# Tuning an antibody against an IrrE N-terminal-like domain-containing protein

Target sequence: MIDALIAEAEARGFNVRWHRGGPKAAWIPTRNIVTVRVGMDDATTLCALAHELGHAHYGDPPGHHGAHELRADRFAARLLVSPAEYAAAEALYGPQLSLIAHELGVTVKVLKTWITLYERTAA

Starting antibody Fv: VH: EVQLVQSGAEVKKPGESLKISCKGSGYTFTDYFIGWVRQMPGKGLEWMGIIYPGNSDTRYSPSFQGQVTISADKSITTAYLQWSSLKASDTAMYYCARALGSLIIDYWGQGTLVTVSS VL: DIVMTQTPLSSPVTLGQPASISCRSSQSLLLKKGQYGLSWLQQRPGQPPRLLIYDASSRESGVPDRFSGSGAGTDFTLKISRVEAEDVGVYYCMQSLEDPFTFGGGTKVEIK

Structure prediction before any mutation:
């Protein structure tokens, strides 16, 4: 999953680079670089990378702006959560978000974001 | 333009404390790492450590762990290198440098010469 | 620690002629596919280091195209296609793959 996401980002012209320490991930628009910290678990790595790729996709400026953060969160959620896989996990665990997130290989934050999107689009 | 401006040269005696500074400007200070590099007279370069001012995450070379403290004050976009007790062997040029993802060191300060002698 | 070995220690060069500097690491500097923790720095006399090449072969913005980096794995080369007077100084390779970051011993480029 992570390698496939990196390959897709690089195919779009964004450079993905790894780093030690510091933030989980970052978007550096002056260099067209998305950075990701080594040594994190796979779910955290995947979600952090997808969030910063949201910034890269939209060409966001440096810094943390509320609307841009929400847009990047929604980008990550749409990218990482399949409705079919969610439905299967919910059938297994019920409405237990931490168990569903673990099953899907994403963070609870990303899952919550996805559920909000799903509720809006299901109408 | 990106600039890293370091504090001026220091002449000190063994046992004294010292804190030198590196002020970044022309960029978002909290989005980049600041590393410190020592160059002893007539010698090559030595990596001392690095800090991410955005969350204060700090790493040291084992050779410098416990010898110096690296810190940052993001409100004034300044990184620091400090000693609690200087030794004559601390006589060197000290550079701060900005790094992207701790991989690409793209801008360097002008250096701070520290001379420690009795 | 990753040991970085530079050769030659000194490279006297006639103006307008090429120079080639070698750097060898004690282990591979490949971080991820296509990404190397290897940079080349220039330090002119009395000046701080300046980034020339990152990621083994990527030229930093503002660096003349007469500078080129190549190599992979453990063997890397910096080439200056036509040495100019302003190229005098000491050149360092640096690895940033793992802590502690380490530098080569330096290569002095000078005009003969």
């Amino acid at each position: 999953m992570i390698d496939a996401l990196i390959a897709e980002a690089e195919a779009r012209g964004f450079n993905v680079r790894w780093h030690r320490g510091g933030p989980k991930a970052a978007w550096i628009p002056t260099r067209n670089i998305v950075t990701v910290r080594v040594g994190m678990d796979d779910a955290t790595t995947l979600c952090a990378l997808a969030h910063e790729l949201g910034h890269a996709h939209y060409g966001d400026p440096p810094g943390h702006h509320g609307a841009h953060e929400l847009r990047a969160d929604r980008f990550a959620a749409r990218l990482l959560v399949s409705p079919a896989e969610y439905a299967a996990a919910e059938a297994l665990y019920g409405p237990q978000l931490s168990l569903i997130a673990h099953e899907l290989g994403v963070t609870v934050k990303v899952l919550k974001t996805w559920i909000t999107l799903y509720e809006r689009t299901a109408a | 333009e990106v600039q890293l401006v370091q504090s001026g040269a220091e002449v000190k005696k063994p046992g004294e404390s010292l804190k030198i500074s590196c002020k970044g400007s022309g960029y978002t200070f909290t989005d980049y790492f600041i590393g410190w590099v020592r160059q002893m007279p007539g010698k090559g370069l030595e990596w001392m450590g690095i800090i991410y001012p955005g969350n204060s995450d700090t790493r040291y070379s084992p050779s410098f762990q416990g010898q110096v403290t690296i810190s940052a004050d993001k409100s004034i976009t300044t990184a620091y290198l400090q000693w609690s007790s200087l030794k004559a062997s601390d006589t060197a040029m000290y550079y701060c440098a900005r790094a992207l993802g701790s991989l690409i060191i793209d801008y360097w300060g002008q250096g701070t010469l520290v001379t420690v002698s009795s | 620690d990753i040991v970085m070995t530079q050769t030659p220690l000194s490279s006297p060069v006639t103006l307008g002629q090429p120079a080639s500097i070698s750097c060898r690491s004690s282990q591979s500097l490949l971080l991820k596919k296509g990404q190397y923790g290897l940079s080349w720095l220039q330090q002119r006399p009395g000046q701080p280091p300046r980034l020339l090449i990152y990621d083994a072969s990527s030229r930093e913005s503002g660096v003349p195209d007469r500078f080129s980096g190549s190599g992979a794995g453990t063997d890397f080369t910096l080439k200056i296609s036509r040495v100019e007077a302003e190229d005098v100084g000491v050149y360092y390779c640096m690895q940033s793959l793992e802590d502690p970051f380490t530098f080569g011993g330096g290569t002095k480029v000078e005009i003969k």

The antibody's heavy chain (HC) and light chain (LC) meet a patch of target strands and loops. It offers three positive charges (Arg17, Arg20 and Arg31), the rings of Trp18 and His19, and a loop running through Gly21, Gly22 and Pro23. Numbering is sequential along each chain, and the baseline is the best design so far. All structures and outcomes here are computed predictions, so real binding may differ.

## The heavy-chain loops and the Arg17–Trp18 strand

Is HC Asn55Tyr + HC Gly101Ser + LC Tyr54Gln a help, a hindrance or neither?

A large hindrance to predicted binding. In the baseline, HC Asn55 hydrogen-bonds to the backbone of target Gly22, while HC Gly101 and LC Tyr54 only graze the target. The mutant cannot be placed reliably, so its contacts offer no explanation.

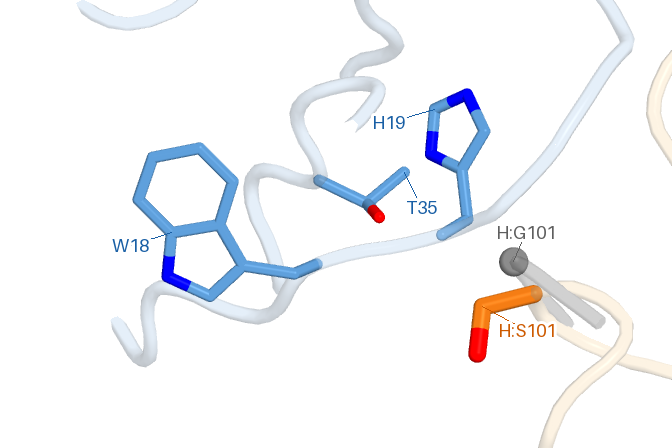
HC Gly101Ser near target Trp18, His19 and Thr35, with the old side chain gray, the new one orange and the target blue. Only one of the repeated predictions is pictured each time, with dashes for its possible hydrogen bonds; the text counts only contacts that most of the models share.

What would you anticipate from LC Gln35Tyr + LC Tyr54Trp + LC Asp55Glu?

A steep decline in modelled binding. All three positions lie by target Arg17, which rests against LC Gln35 and forms a salt bridge with LC Asp55. Three larger side chains might crowd it, but the mutant's position is too uncertain to tell.

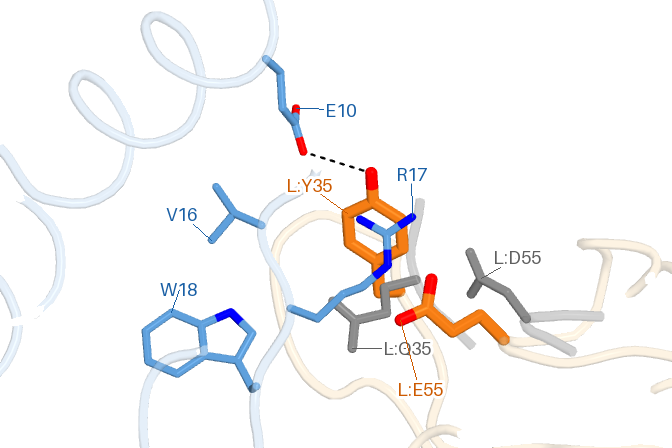
LC Gln35Tyr + LC Asp55Glu near target Arg17 and Trp18.

Does HC Asp31Gly + HC Asp57Ser + LC Ser96Arg leave binding better or worse?

Worse, by prediction, with no dependable binding geometry. Originally, HC Asp57 hydrogen-bonds to the backbone of target Gly22, HC Asp31 brushes target Pro62 and Gly63, and LC Ser96 has no consistent partner. No one substitution can be blamed.

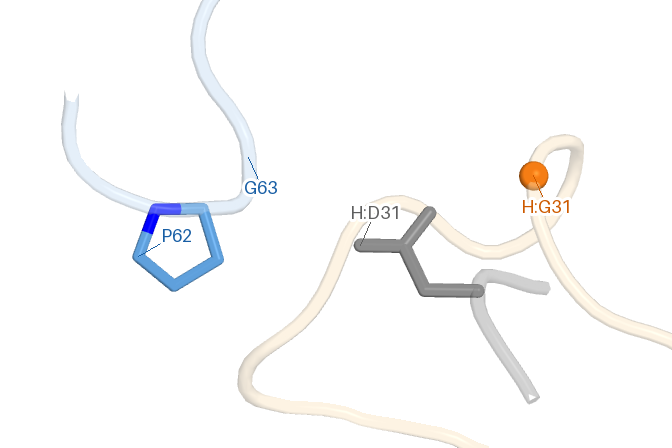
HC Asp31Gly near target Pro62 and Gly63.

Should I expect HC Asp57Leu + LC Lys32Ile + LC Gln35Lys to boost binding?

No, expect a decline. Leucine's side chain cannot hydrogen-bond to target Gly22, isoleucine replaces a lysine lying against target Trp18, and LC Lys35 could bring positive charge near target Arg17. These are only possible causes, since the complex is poorly defined.

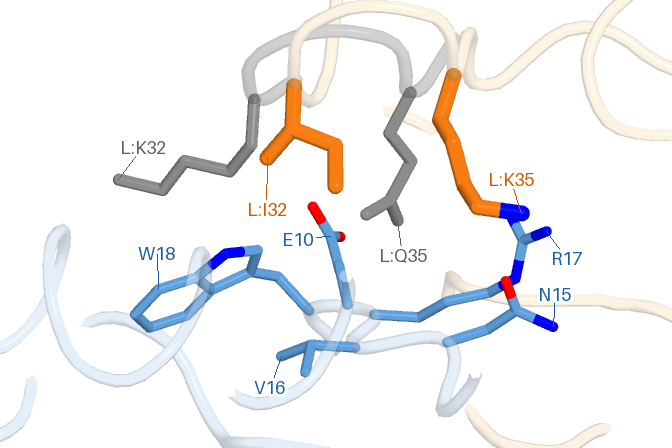
LC Lys32Ile + LC Gln35Lys near target Arg17 and Trp18, with the mutant laid onto the baseline's pose.

What is your verdict on HC Asn55Leu + LC Leu31Phe + LC Lys32Trp?

A predicted hindrance. Both LC positions originally touch target Trp18, and HC Asn55 bonds to target Gly22. Losing that polar group or adding two neighbouring rings could be costly, but no trustworthy arrangement emerges. The starting design remains the baseline.

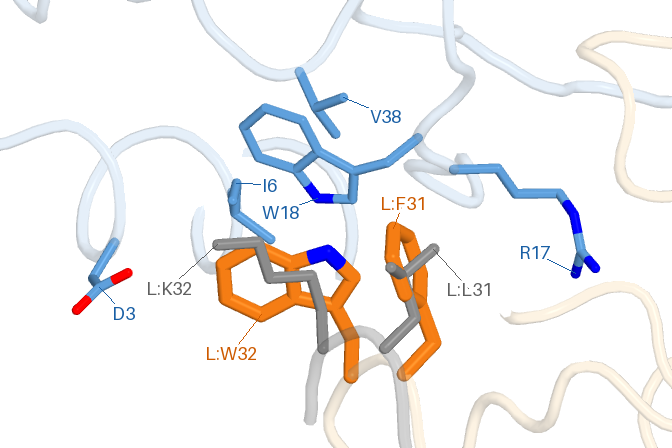
LC Leu31Phe + LC Lys32Trp near target Arg17, Trp18 and Val38.

## Target Arg17 through Arg20

What outcome would you expect from HC Ser102Asn?

A large predicted improvement, and it becomes the baseline. In CDR-H3, serine already hydrogen-bonds to the backbone of target Arg20. Asparagine keeps that bond, adds a backbone-to-backbone one and nestles against the residue. The antibody shifts: HC Thr28 and HC Asp31 reach target His64, while HC Tyr32 leaves target Ile28 and Thr30. The longer amide side chain probably suits this exposed backbone, though the shift may contribute too.

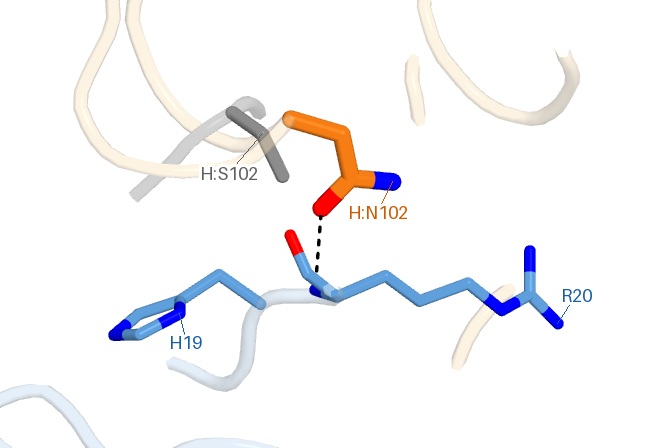
HC Ser102Asn beside target His19 and Arg20.

Is binding better or worse with LC Asp55Gln?

Neither; predicted binding is about equal, so aspartate stays. The salt bridge from CDR-L2 to target Arg17 becomes a hydrogen bond, suggesting that a neutral polar partner suffices here.

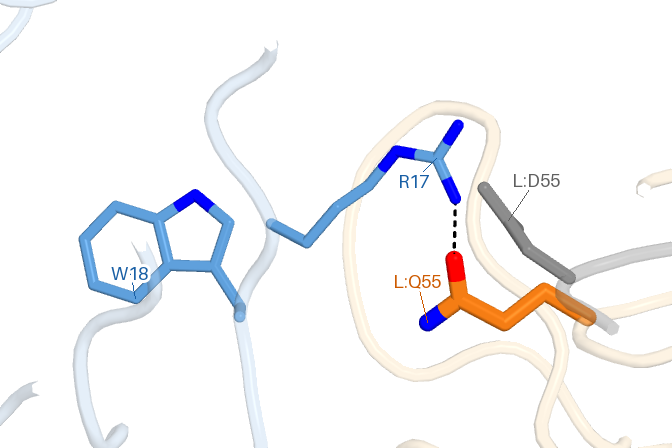
LC Asp55Gln near target Arg17 and Trp18.

Should LC Leu31Phe + LC Glu60Asp strengthen binding?

Yes, a boost is predicted, and both are carried forward. In CDR-L1, phenylalanine keeps leucine's contacts with target Trp18 and Arg20 and extends to His19 and Val38. LC Asp60 preserves the salt bridge to target Arg31. The broader ring plausibly fills the patch better, but it is not tested alone, and it appeared earlier in a losing combination.

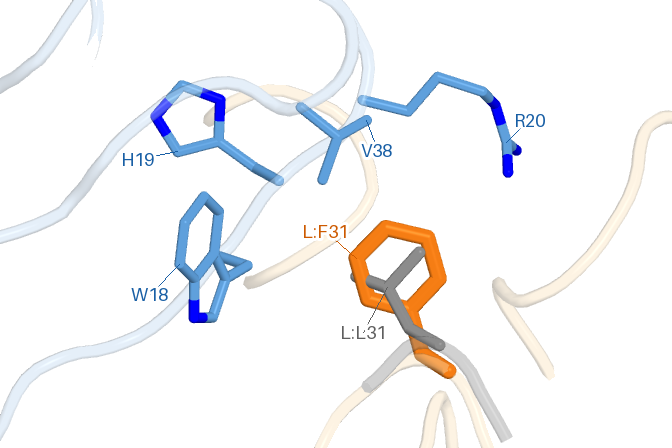
LC Leu31Phe among target Trp18, His19, Arg20 and Val38.

## CDR-H3 and its surroundings

Would HC Asp31Gly + LC Tyr54Arg + LC Phe101Tyr help, hinder or do neither?

It is predicted to hinder. The framework residue LC Tyr54 lies against target Arg31; arginine instead touches target Ile33 and sits close to Arg17 and Arg31, where repulsion is likely. Glycine also gives up the hydrogen bond to target His64, and LC Tyr101 finds no lasting contact.

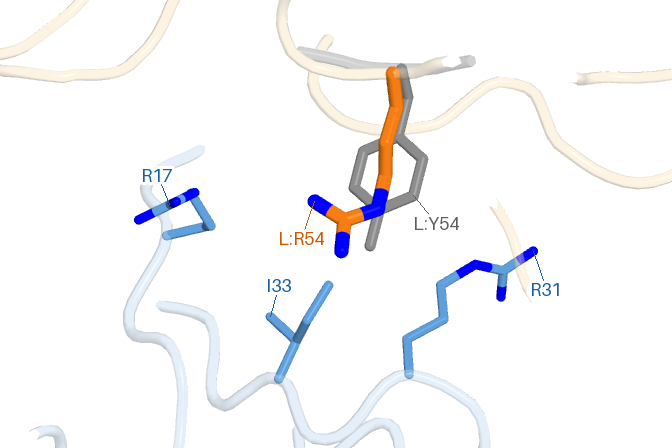
LC Tyr54Arg among target Arg17, Arg31 and Ile33.

If you tried HC Leu100Phe, what would you anticipate?

A sharp drop in predicted binding. Leucine fits against target His19, Pro23 and Thr35, whereas phenylalanine meets Ile28, Arg31 and Ile33. The antibody moves, and HC Asn102 loses a hydrogen bond and its packing with target Arg20. The ring seems too bulky for leucine's place.

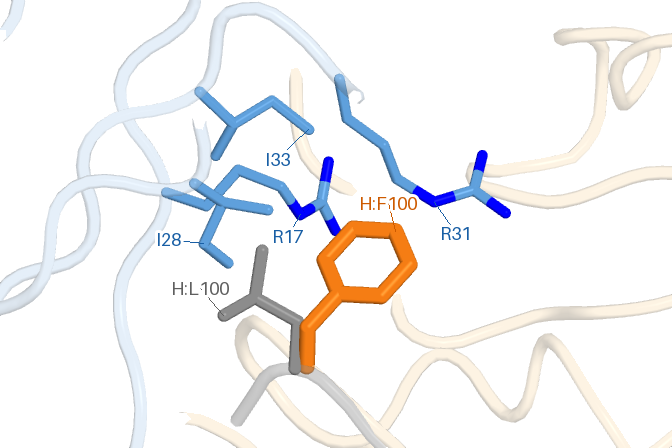
HC Leu100Phe near target Ile28, Arg31 and Ile33, with the old binder laid onto the new pose.

Does HC Asn102Asp + HC Leu103Asp + LC Lys33Leu bind better or worse than the baseline?

About the same in the model, so the baseline stands. HC Asp102 still bonds to the backbone of target Arg20. HC Asp103 trades packing against target Arg17 and Thr35 for a salt bridge to Arg17, while LC position 33 makes no steady contact either way. The antibody shifts and HC Leu100 loses contacts, so gains and losses may cancel.

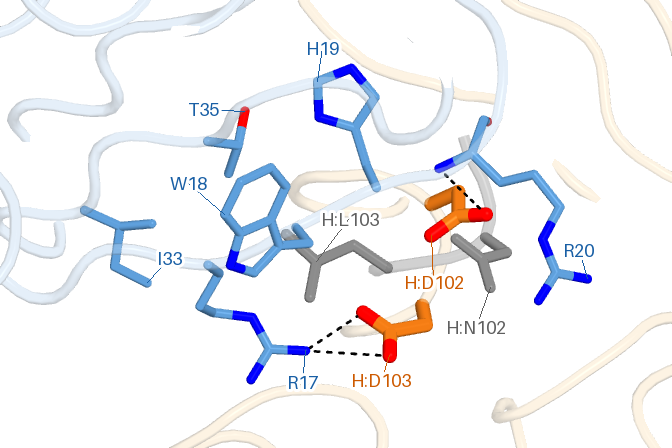
HC Asn102Asp + HC Leu103Asp near target Arg17, His19, Arg20 and Thr35.

## Target Trp18 through the glycine loop

Can I expect a boost from HC Phe33His + HC Ile104Leu + LC Leu97Arg?

Yes, predicted binding improves, and all three join the baseline. They keep their respective target partners, Gly21, Arg31 and Arg20, although LC Arg97 brings a like charge near Arg20. Elsewhere, HC Asp31, HC Tyr52 and LC Asp55 gain packing with target His64, Pro23 and Arg17. The local contacts do not explain the gain, which may be indirect.

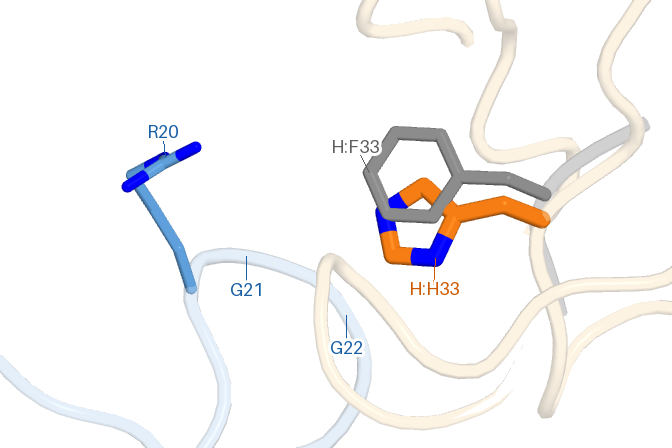
HC Phe33His beside target Arg20, Gly21 and Gly22.

How would you judge HC Asn102Ser + LC Phe31Val + LC Ser96Asp?

A hindrance, by prediction. Valine merely skims target Trp18, giving up phenylalanine's broad contact. Serine bonds to target Arg20 but no longer to its backbone, which HC Gly101 now engages, and LC Asp96 gains no salt bridge. The smaller side chains at LC 31 and HC 102 are the likeliest causes.

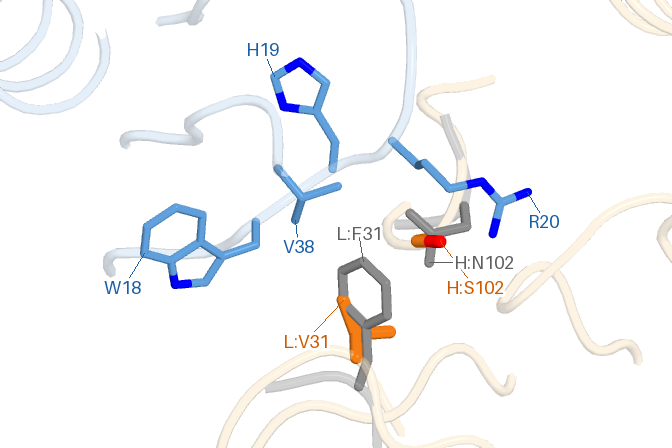
LC Phe31Val + HC Asn102Ser near target Trp18, His19, Arg20 and Val38.

What would follow from HC Tyr52Arg + LC Lys32Gln + LC Asp60Glu?

A decline in computed binding. In CDR-H2, arginine gains a hydrogen bond to the backbone of target Gly22, but loses tyrosine's contact with Pro23 and approaches the positive Arg37. That exchange is the probable cost, since the LC substitutions retain their contacts with target Trp18 and Arg31.

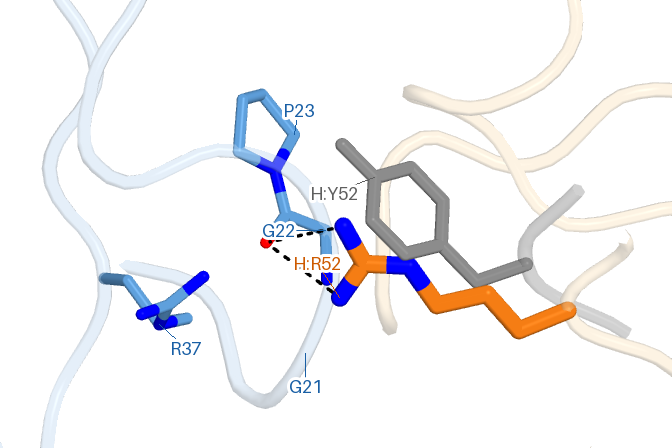
HC Tyr52Arg near target Gly22, Pro23 and Arg37.

## Around target Thr30 and Arg31

With HC Tyr52Thr + HC Asp106Glu, does the antibody hold the target more or less tightly than the baseline does?

Less tightly, the model predicts. Threonine falls short of target Gly22 and Pro23. Glutamate keeps the salt bridge to target Arg31 but loses aspartate's packing, and CDR-H1 lets go of target His64. Both mutants lacking HC Tyr52 decline, hinting that its ring matters, though neither isolates it.

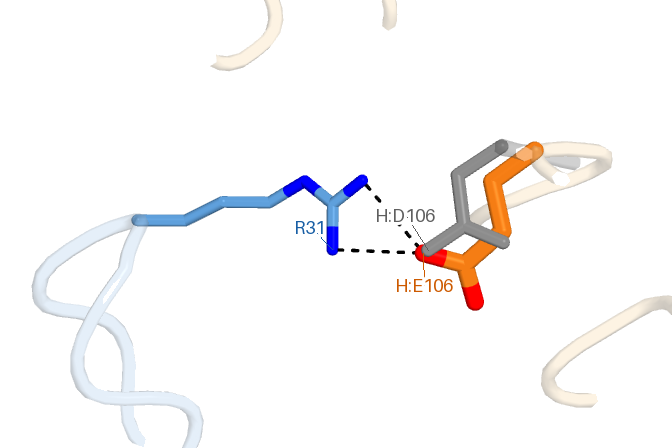
HC Asp106Glu beside target Arg31.

Is LC Ser61Ile likely to boost binding?

No, expect no change, and serine stays. Its hydrogen bond to the backbone of target Thr30 gives way to packing against Thr30 and Arg31, apparently an even trade.

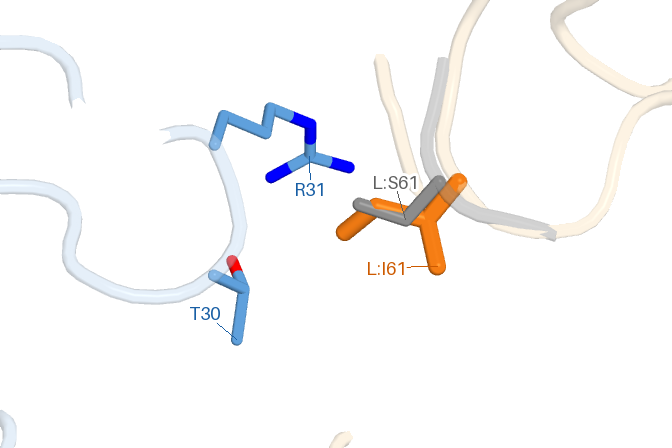
LC Ser61Ile beside target Thr30 and Arg31.

## The whole interface

The best design carries HC Phe33His + HC Ser102Asn + HC Ile104Leu + LC Leu31Phe + LC Glu60Asp + LC Leu97Arg. Its interface is confidently modelled, and its predicted binding is far better than the starting antibody's.

Its sequence: VH: EVQLVQSGAEVKKPGESLKISCKGSGYTFTDYHIGWVRQMPGKGLEWMGIIYPGNSDTRYSPSFQGQVTISADKSITTAYLQWSSLKASDTAMYYCARALGNLLIDYWGQGTLVTVSS VL: DIVMTQTPLSSPVTLGQPASISCRSSQSLLFKKGQYGLSWLQQRPGQPPRLLIYDASSRDSGVPDRFSGSGAGTDFTLKISRVEAEDVGVYYCMQSREDPFTFGGGTKVEIK

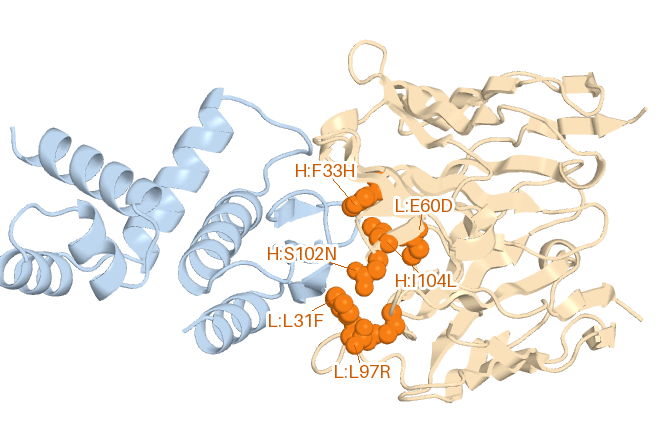
The final complex, with the target pale blue, the antibody pale orange and the substituted side chains as orange spheres.

The predictions favor a compact polar side chain at HC 102 that bonds to the backbone of target Arg20, with asparagine the best supported. They favor leucine over phenylalanine at HC 100. Less certainly, they favor aromatic rings at LC 31, against target Trp18 and Val38, and at HC 52, against target Gly22 and Pro23. Acidic residues at HC 106 and LC 60 pair with target Arg31, while target Arg17 accepts aspartate or glutamine at LC 55.

The predictions argue against arginine at LC 54 or HC 52, near the target's own arginines, although LC 97 tolerates it. They also discourage enlarging several residues around target Arg17 at once, and combinations that replace the hydrogen-bonding side chains at HC 31, 55 or 57.